# A nanobody against holo-[acyl-carrier-protein] synthase

Target, holo-[acyl-carrier-protein] synthase from Bacteroidota: MIIGIGCDIVDHKISESLEWDSKPHTINRILSDEEMMLYDSHKTLNFIAGRFAAKEAILKCLGTGMQDGISLRQIQILKSEDGNPIVQLMGQAKQISDNMGVDAWHLSISHCASYSIAFAIAEKK

Starting nanobody: QVQLQESGGGLVQAGGSLRLSCAVSGITFSGKTYYWYRQAPGKQRELVAIIENDDTTSYADSAKGRFTISRDNTKNTVYLQMDNLKPEDTAVYYCNAMTRTSEYWGQGTQVTVSS

Structure prediction before any mutation:
């Protein structure tokens, strides 16, 4: 049973502005420590913009926003054995997801020259 | 079914080296992403190293310059070479693989570094 659907799109001009104005502190507020390990080997605009879109899409599935005190670092996106995105939640984000009975996350991220888009589905059996 | 089996742990003096092995079965081994994690007593499990499906490698700051993740496709095995070991590296080390639907963990191998 699908209990949440989220979609988000990020303009790369916004991501470029964040990277231009950002220091390690800004990126560290978006990426978890494990995601920073992946980022160090994939330092691209698509990486950051795609994950920001994905995390916003996941928050929409949970019926919350960043203003509800959930850190984006609590929503981490790693790679499956085939390189596909895998959602792992921690801390308060995990608690909210567990309380909703979410058993599985499905995530897709896509890019074009100017934008990154993400779709997330929260599933309960 | 994916199965992961770690070996190569043990007791070693500070400054020493160990090589951990993770034998993988139940999937096609080549071109896959594998993770090494560790967990010290009373601490959360932490990611140490990644080898990605394209052989790109990444390391935690605590491991950079001392640890090397690698694989041997002929043996279906992922390795973690650990050099210049420190007492704070004492932990159970786990290899991990994730499918779209499941996480797979080995049983872990104990590494103990004495001063």
């Amino acid at each position: 049973m699908i209990i949440g659907i989220g979609c988000d799109i990020v303009d790369h001009k916004i991501s470029e502005s964040l990277e231009w104005d950002s220091k390690p502190h800004t990126i560290n507020r978006i990426l978890s420590d494990e995601e920073m390990m992946l980022y160090d080997s994939h330092k691209t605009l698509n990486f950051i913009a795609g994950r920001f879109a994905a995390k916003e899409a996941i928050l929409k599935c949970l019926g919350t926003g960043m203003q509800d005190g959930i850190s984006l670092r609590q929503i981490q996106i790693l790679k499956s054995e085939d390189g596909n995105p895998i959602v792992q939640l921690m801390g308060q984000a995990k608690q909210i997801s567990d309380n909703m009975g979410v058993d599985a996350w499905h995530l897709s991220i896509s890019h074009c020259a100017s934008y990154s888009i993400a779709f997330a589905i929260a599933e309960k059996k | 079914q994916v199965q992961l089996q770690e070996s190569g742990g043990g007791l070693v003096q500070a400054g020493g080296s160990l090589r951990l092995s993770c034998a993988v079965s139940g999937i096609t081994f080549s071109g896959k992403t594998y993770y090494w994690y560790r967990q010290a007593p009373g601490k959360q499990r932490e990611l140490v190293a990644i080898i990605e499906n394209d052989d790109t490698t990444s390391y935690a700051d605590s491991a950079k310059g001392r640890f090397t993740i690698s694989r041997d496709n002929t043996k279906n095995t992922v390795y973690l070479q650990m050099d210049n070991l420190k007492p704070e590296d004492t932990a159970v080390y786990y290899c991990n693989a994730m499918t779209r639907t499941s996480e797979y963990w080995g049983q872990g191998t104990q590494v103990t570094v004495s001063s």

The site on the target comprised a helical face bearing Glu34, Met37, Leu38 and Ser41, neighboring His42, and a strand running from Leu78 and Lys79 into the acidic loop of Glu81 and Asp82. The binder's framework and CDR2 covered the helix, while CDR1 and CDR3 met the strand and loop. Numbering is sequential along each chain, not by an antibody scheme.

All structures and outcomes here came from computation, not from measurements of binding. Each trial was compared with the template, the best design up to that point.

Trial 1. Tyrosine in place of Lys32 in CDR1, with lysine in place of Thr99 in CDR3, was predicted to be strongly damaging. Both original residues had rested against the target's Glu81, and Lys32 had formed a salt bridge with its Asp82. The variant could not be placed reliably, but losing that charge pair was a plausible cost.

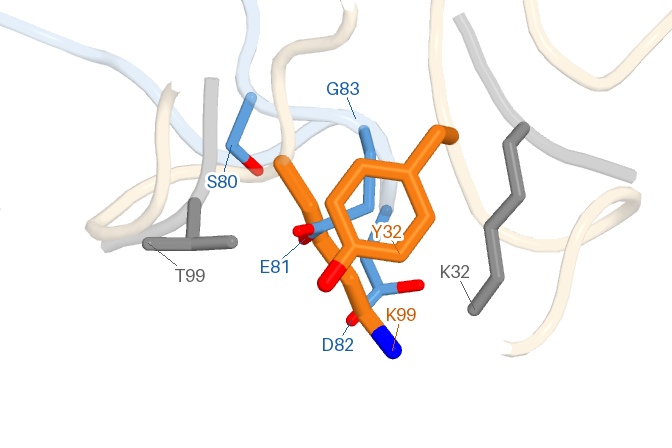
Tyr32 and Lys99 overlaid on the template's pose near target Glu81 and Asp82, with old side chains gray, new ones orange and target residues blue. Here and below, any dashes link polar atoms that lie close in one sampled model; the text follows the consensus of the predictions, so the two can differ.

Trial 2. Asparagine in place of Glu52 in CDR2 and lysine in place of Met98 in CDR3 were together predicted to be beneficial. Position 52 traded contacts with target Leu38 and His42, and a salt bridge to Lys79, for hydrogen bonds to Ser41 and Lys79. Binder Asp54 took up bonding to His42. Lys98 preserved the contact with target Leu78 and the backbone hydrogen bond to Glu81, and also reached Ile86, probably using its long hydrocarbon stem. This became the template.

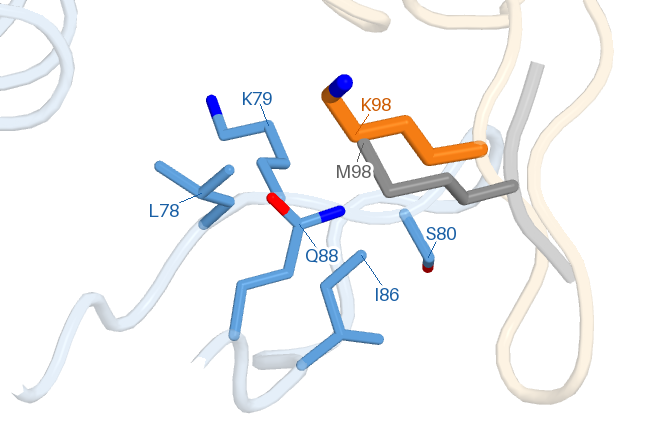
Lysine in place of Met98, beside target Leu78 and Ile86.

Trial 3. Asparagine in place of both Thr99 and Arg100 was predicted to be deleterious. These CDR3 residues had lain against target Glu81 and Asn84, respectively. The short amides only grazed the surface, suggesting poorer coverage of the loop.

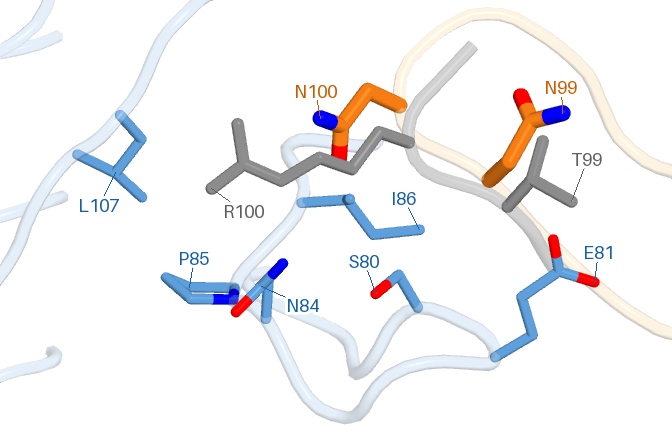
Asn99 and Asn100 near target Glu81, Asn84 and Ile86.

Trial 4. Valine in place of Thr33 in CDR1, with glutamate in place of Asn53 in CDR2, was predicted to be advantageous. Valine, shaped like threonine, retained the contacts with target Lys79 and Glu81, including the backbone hydrogen bond, and added Ser80. Where Asn53 had hardly engaged, Glu53 formed a salt bridge with target Lys79, giving it an acidic partner again. Both edits were carried forward.

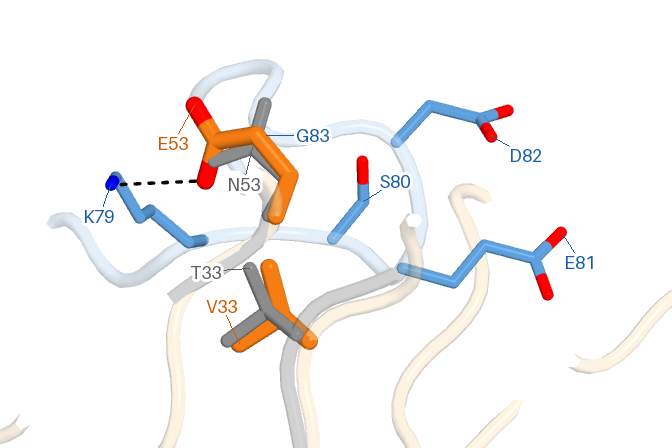
Val33 and Glu53 beside target Lys79, Ser80 and Glu81.

Trial 5. Arginine in place of Asn52 and alanine in place of Thr57 gave a CDR2 predicted to be deleterious. Arg52 reached the backbone of target Met37 and Leu38 and still bonded to Ser41, but no longer to Lys79. Position 57 had contributed little contact. Binder Asp54 and Thr56 both lost target His42, suggesting that the larger side chain displaced the loop.

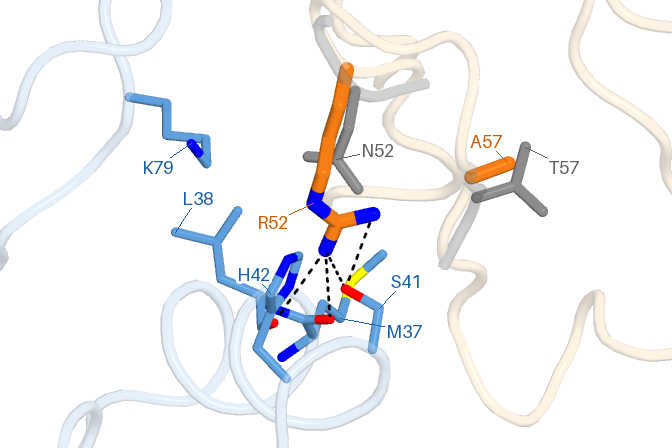
Arg52 and Ala57 near target Met37, Leu38, Ser41 and Lys79.

Trial 6. Isoleucine in place of Thr56, with methionine in place of Lys98, was predicted to be severely damaging. Thr56 had touched target His42, and Lys98 had covered Leu78 and Ile86. No dependable pose emerged. Since the starting design had docked with Met98, that reversion alone was not an obvious explanation.

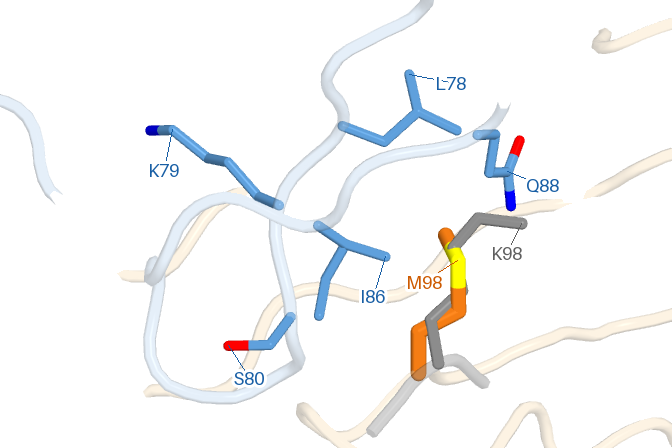
Methionine in place of Lys98, near target Leu78 and Ile86.

Trial 7. Tyrosine in place of Asn52 and threonine in place of Glu103 in CDR3 were predicted to be highly deleterious. The ring lay against target Leu38, Ser41 and Lys79 and bonded to the Met37 backbone, but asparagine's hydrogen bonds and CDR2's hold on His42 disappeared, as though bulk again crowded the loop. Thr103 lost glutamate's hydrogen bond to target Gln88.

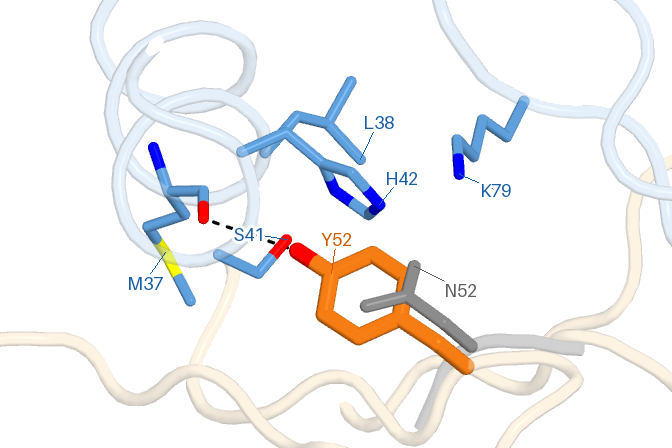
Tyr52 among target Met37, Leu38, Ser41 and Lys79.

Trial 8. For arginine in place of Lys32 and leucine in place of Thr56, the prediction was strongly damaging. Arg32 reproduced lysine's contacts with target Glu81 and Asp82. Leu56, however, only brushed His42, and binder Asn52 and Asp54 lost their hydrogen bonds to the target. The contacts thus pointed toward position 56, without isolating it.

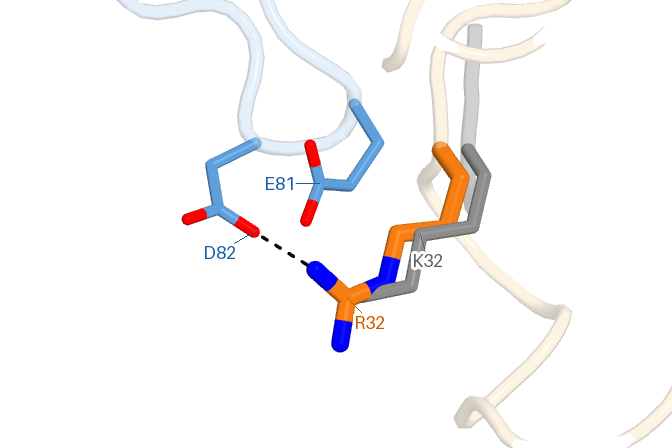
Arginine in place of Lys32, beside target Glu81 and Asp82.

Trial 9. Serine in place of Asn52, with tryptophan in place of Arg100, was predicted to be damaging. Serine still bonded to target Lys79 but, perhaps being too short, missed Ser41, and binder Asp54 released His42. Position 100 moved from target Asn84 to His106, an aromatic contact that apparently did not compensate.

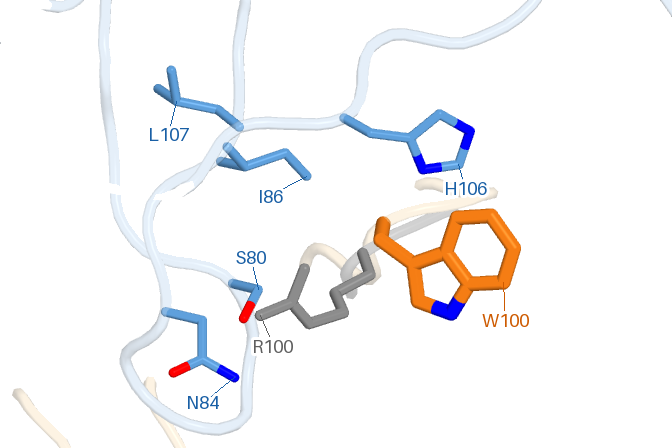
Trp100 near target Asn84 and His106.

Trial 10. Arginine in place of Thr99 and aspartate in place of Thr101 gave a CDR3 predicted to be beneficial. Arg99 kept the contact with target Glu81 and added a salt bridge to it. Position 101, previously without a steady partner, paired with target Lys125. Binder Arg100 left target Asn84, but the matched charges probably outweighed this. The variant became the template.

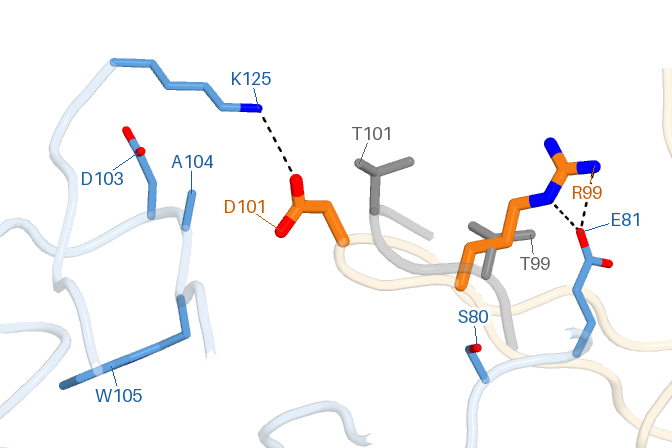
Arg99 and Asp101 with target Glu81 and Lys125.

Trial 11. Asparagine in place of Lys32 and aspartate in place of Lys98 were predicted to be severely deleterious. No trustworthy complex was obtained. The edits removed the salt-bridge partner of target Asp82 and the long stem over Leu78 and Ile86, and may have left the binder too negative for the acidic loop.

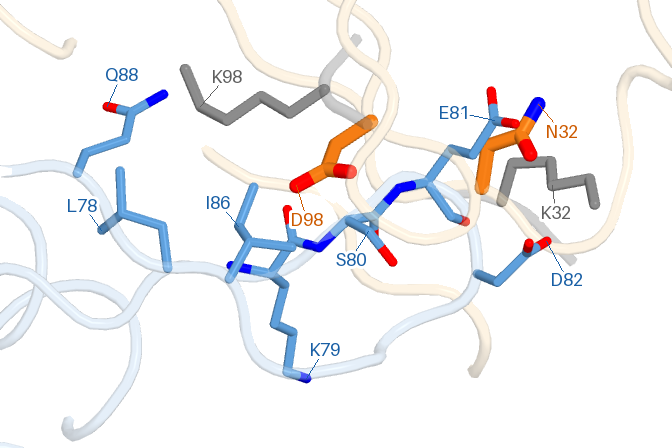
Asn32 and Asp98 overlaid on the template's pose near target Leu78, Asp82 and Ile86.

Trial 12. Phenylalanine in place of Val33, with arginine in place of Ile50 in CDR2, was predicted to be highly damaging. Val33 had fitted against target Lys79 and Glu81, and Ile50 against the nonpolar Met37 and Leu38. With the pose uncertain, crowding by the ring and burial of a charge were only possible explanations.

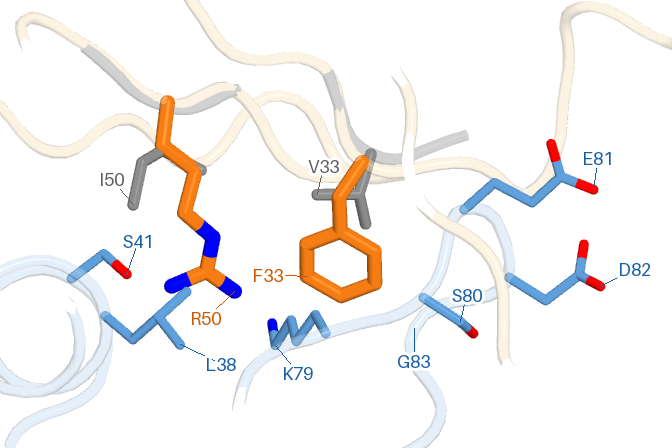
Phe33 and Arg50 overlaid on the template's pose near target Leu38, Lys79 and Glu81.

Trial 13. Glutamate in place of Lys98 and aspartate in place of Glu103 were predicted to be strongly deleterious. The model settled on no clear pose. An acid at 98 was probably ill suited to a position between target Leu78, Ile86 and acidic Glu81, while the shorter Asp103 might have missed target Gln88.

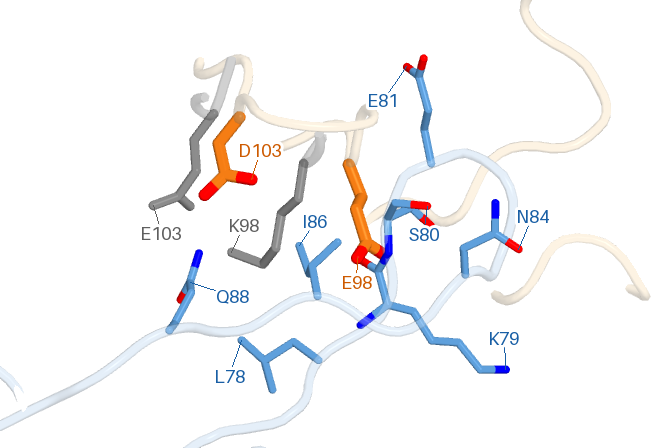
Glu98 and Asp103 overlaid on the template's pose near target Leu78, Glu81, Ile86 and Gln88.

Trial 14. Arginine in place of Tyr35 in CDR1, with asparagine in place of Arg100, was predicted to be severely damaging. Arg35 kept the hydrogen bond to the backbone of target Lys79 and gained a salt bridge with Glu34, but framework Tyr37 and Ala60 lost packing against the helix. Asn100 surrendered arginine's hydrogen bond and packing with target His106 in this template. Those losses seemingly outweighed both the new bridge and relief from the like charge of target Lys125.

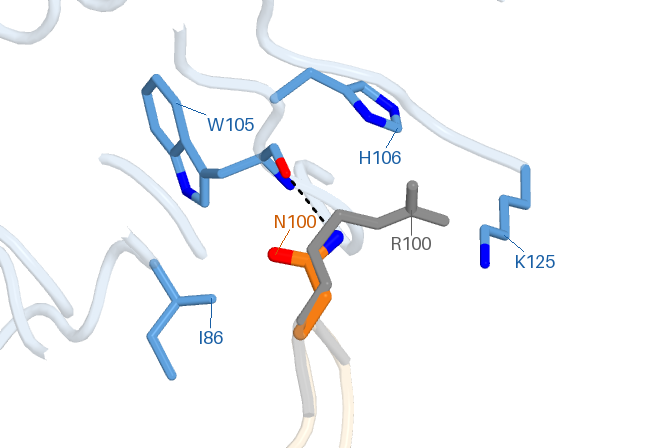
Asparagine in place of Arg100, near target Ile86, His106 and Lys125.

Trial 15. Leucine in place of Val33 and histidine in place of Thr56 were predicted to be deleterious. Leucine retained valine's contacts, whereas histidine lost target His42. The binder's Asn52 also let go of Lys79, its Lys64 of Asp40 and its Lys98 of Ile86, suggesting that the added bulk shifted the whole interface.

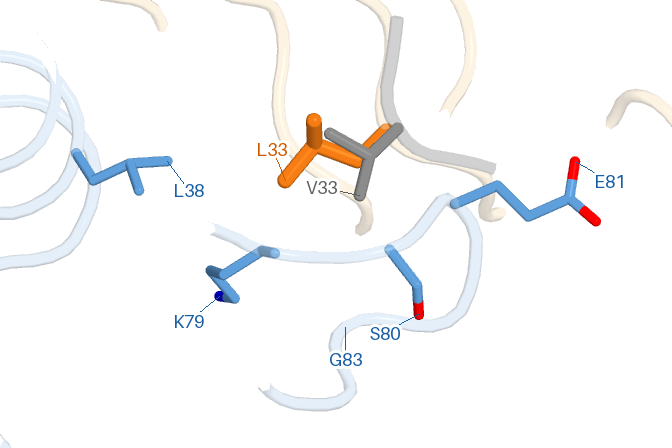
Leu33 beside target Lys79, Ser80 and Glu81.

Trial 16. Aspartate in place of Asn52, with arginine in place of Asp54, was predicted to be neutral. Asp52 exchanged asparagine's hydrogen bonds for a salt bridge with target Lys79, while Arg54 lost the bond to His42 and found no steady partner. Gain and loss may have canceled, and the template was kept.

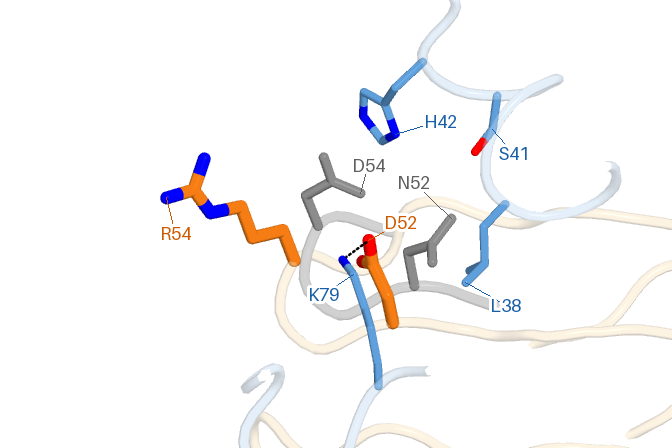
Asp52 and Arg54 near target Ser41, His42 and Lys79.

Trial 17. Glutamine in place of Tyr59 in CDR2 and leucine in place of Glu103 were predicted to be damaging. Position 59 stayed marginal beside target Met37. Leucine could not hydrogen-bond to target Gln88, a likely cost, and binder Asp54 and Lys64 also lost their polar contacts.

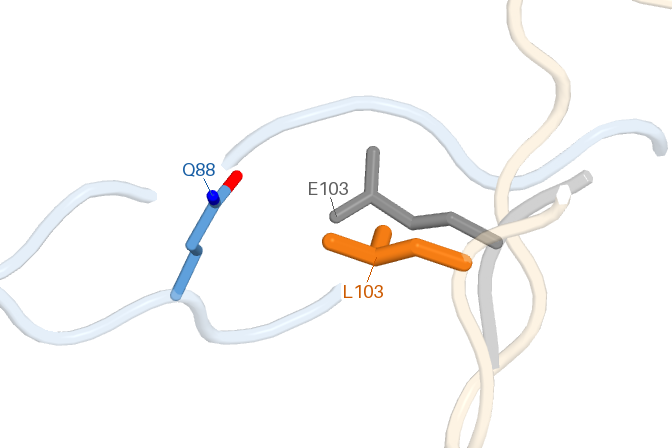
Leu103 beside target Gln88.

The best design came from trial 10 and carried Val33, Asn52, Glu53, Lys98, Arg99 and Asp101. It was predicted to be strongly advantageous over the start, with a confidently modelled interface.

Final nanobody: QVQLQESGGGLVQAGGSLRLSCAVSGITFSGKVYYWYRQAPGKQRELVAIINEDDTTSYADSAKGRFTISRDNTKNTVYLQMDNLKPEDTAVYYCNAKRRDSEYWGQGTQVTVSS

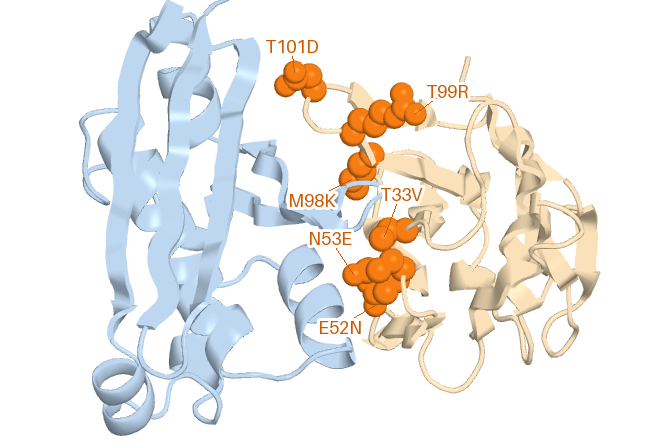
The final complex, with the target pale blue, the binder pale orange and side chains differing from the start as orange spheres.

Because edits came in pairs, the preferences at single positions remained inferences. The predictions favored charges matched locally: binder Lys32 and Arg99 against target Asp82 and Glu81, and binder Glu53 and Asp101 against target Lys79 and Lys125. They favored backbone hydrogen bonds to Glu81 from a compact valine at 33 and a lysine at 98, whose stem covered Leu78 and Ile86. The target's Met37 and Leu38 suited nonpolar cover from binder Leu47, Ile50 and Ala60, flanked by Tyr35 and Tyr37. Polar contacts completed the favored interface: binder Asn52 or Asp52 at target Lys79, Thr56 at His42, Arg100 at His106 and Glu103 at Gln88.

The predictions disfavored designs with an acid at binder position 98, no positive charge at 32, bulky residues at 33, 52 or 56, or replacements for Arg100 or Glu103. They also weighed against new contacts gained at the expense of neighboring ones.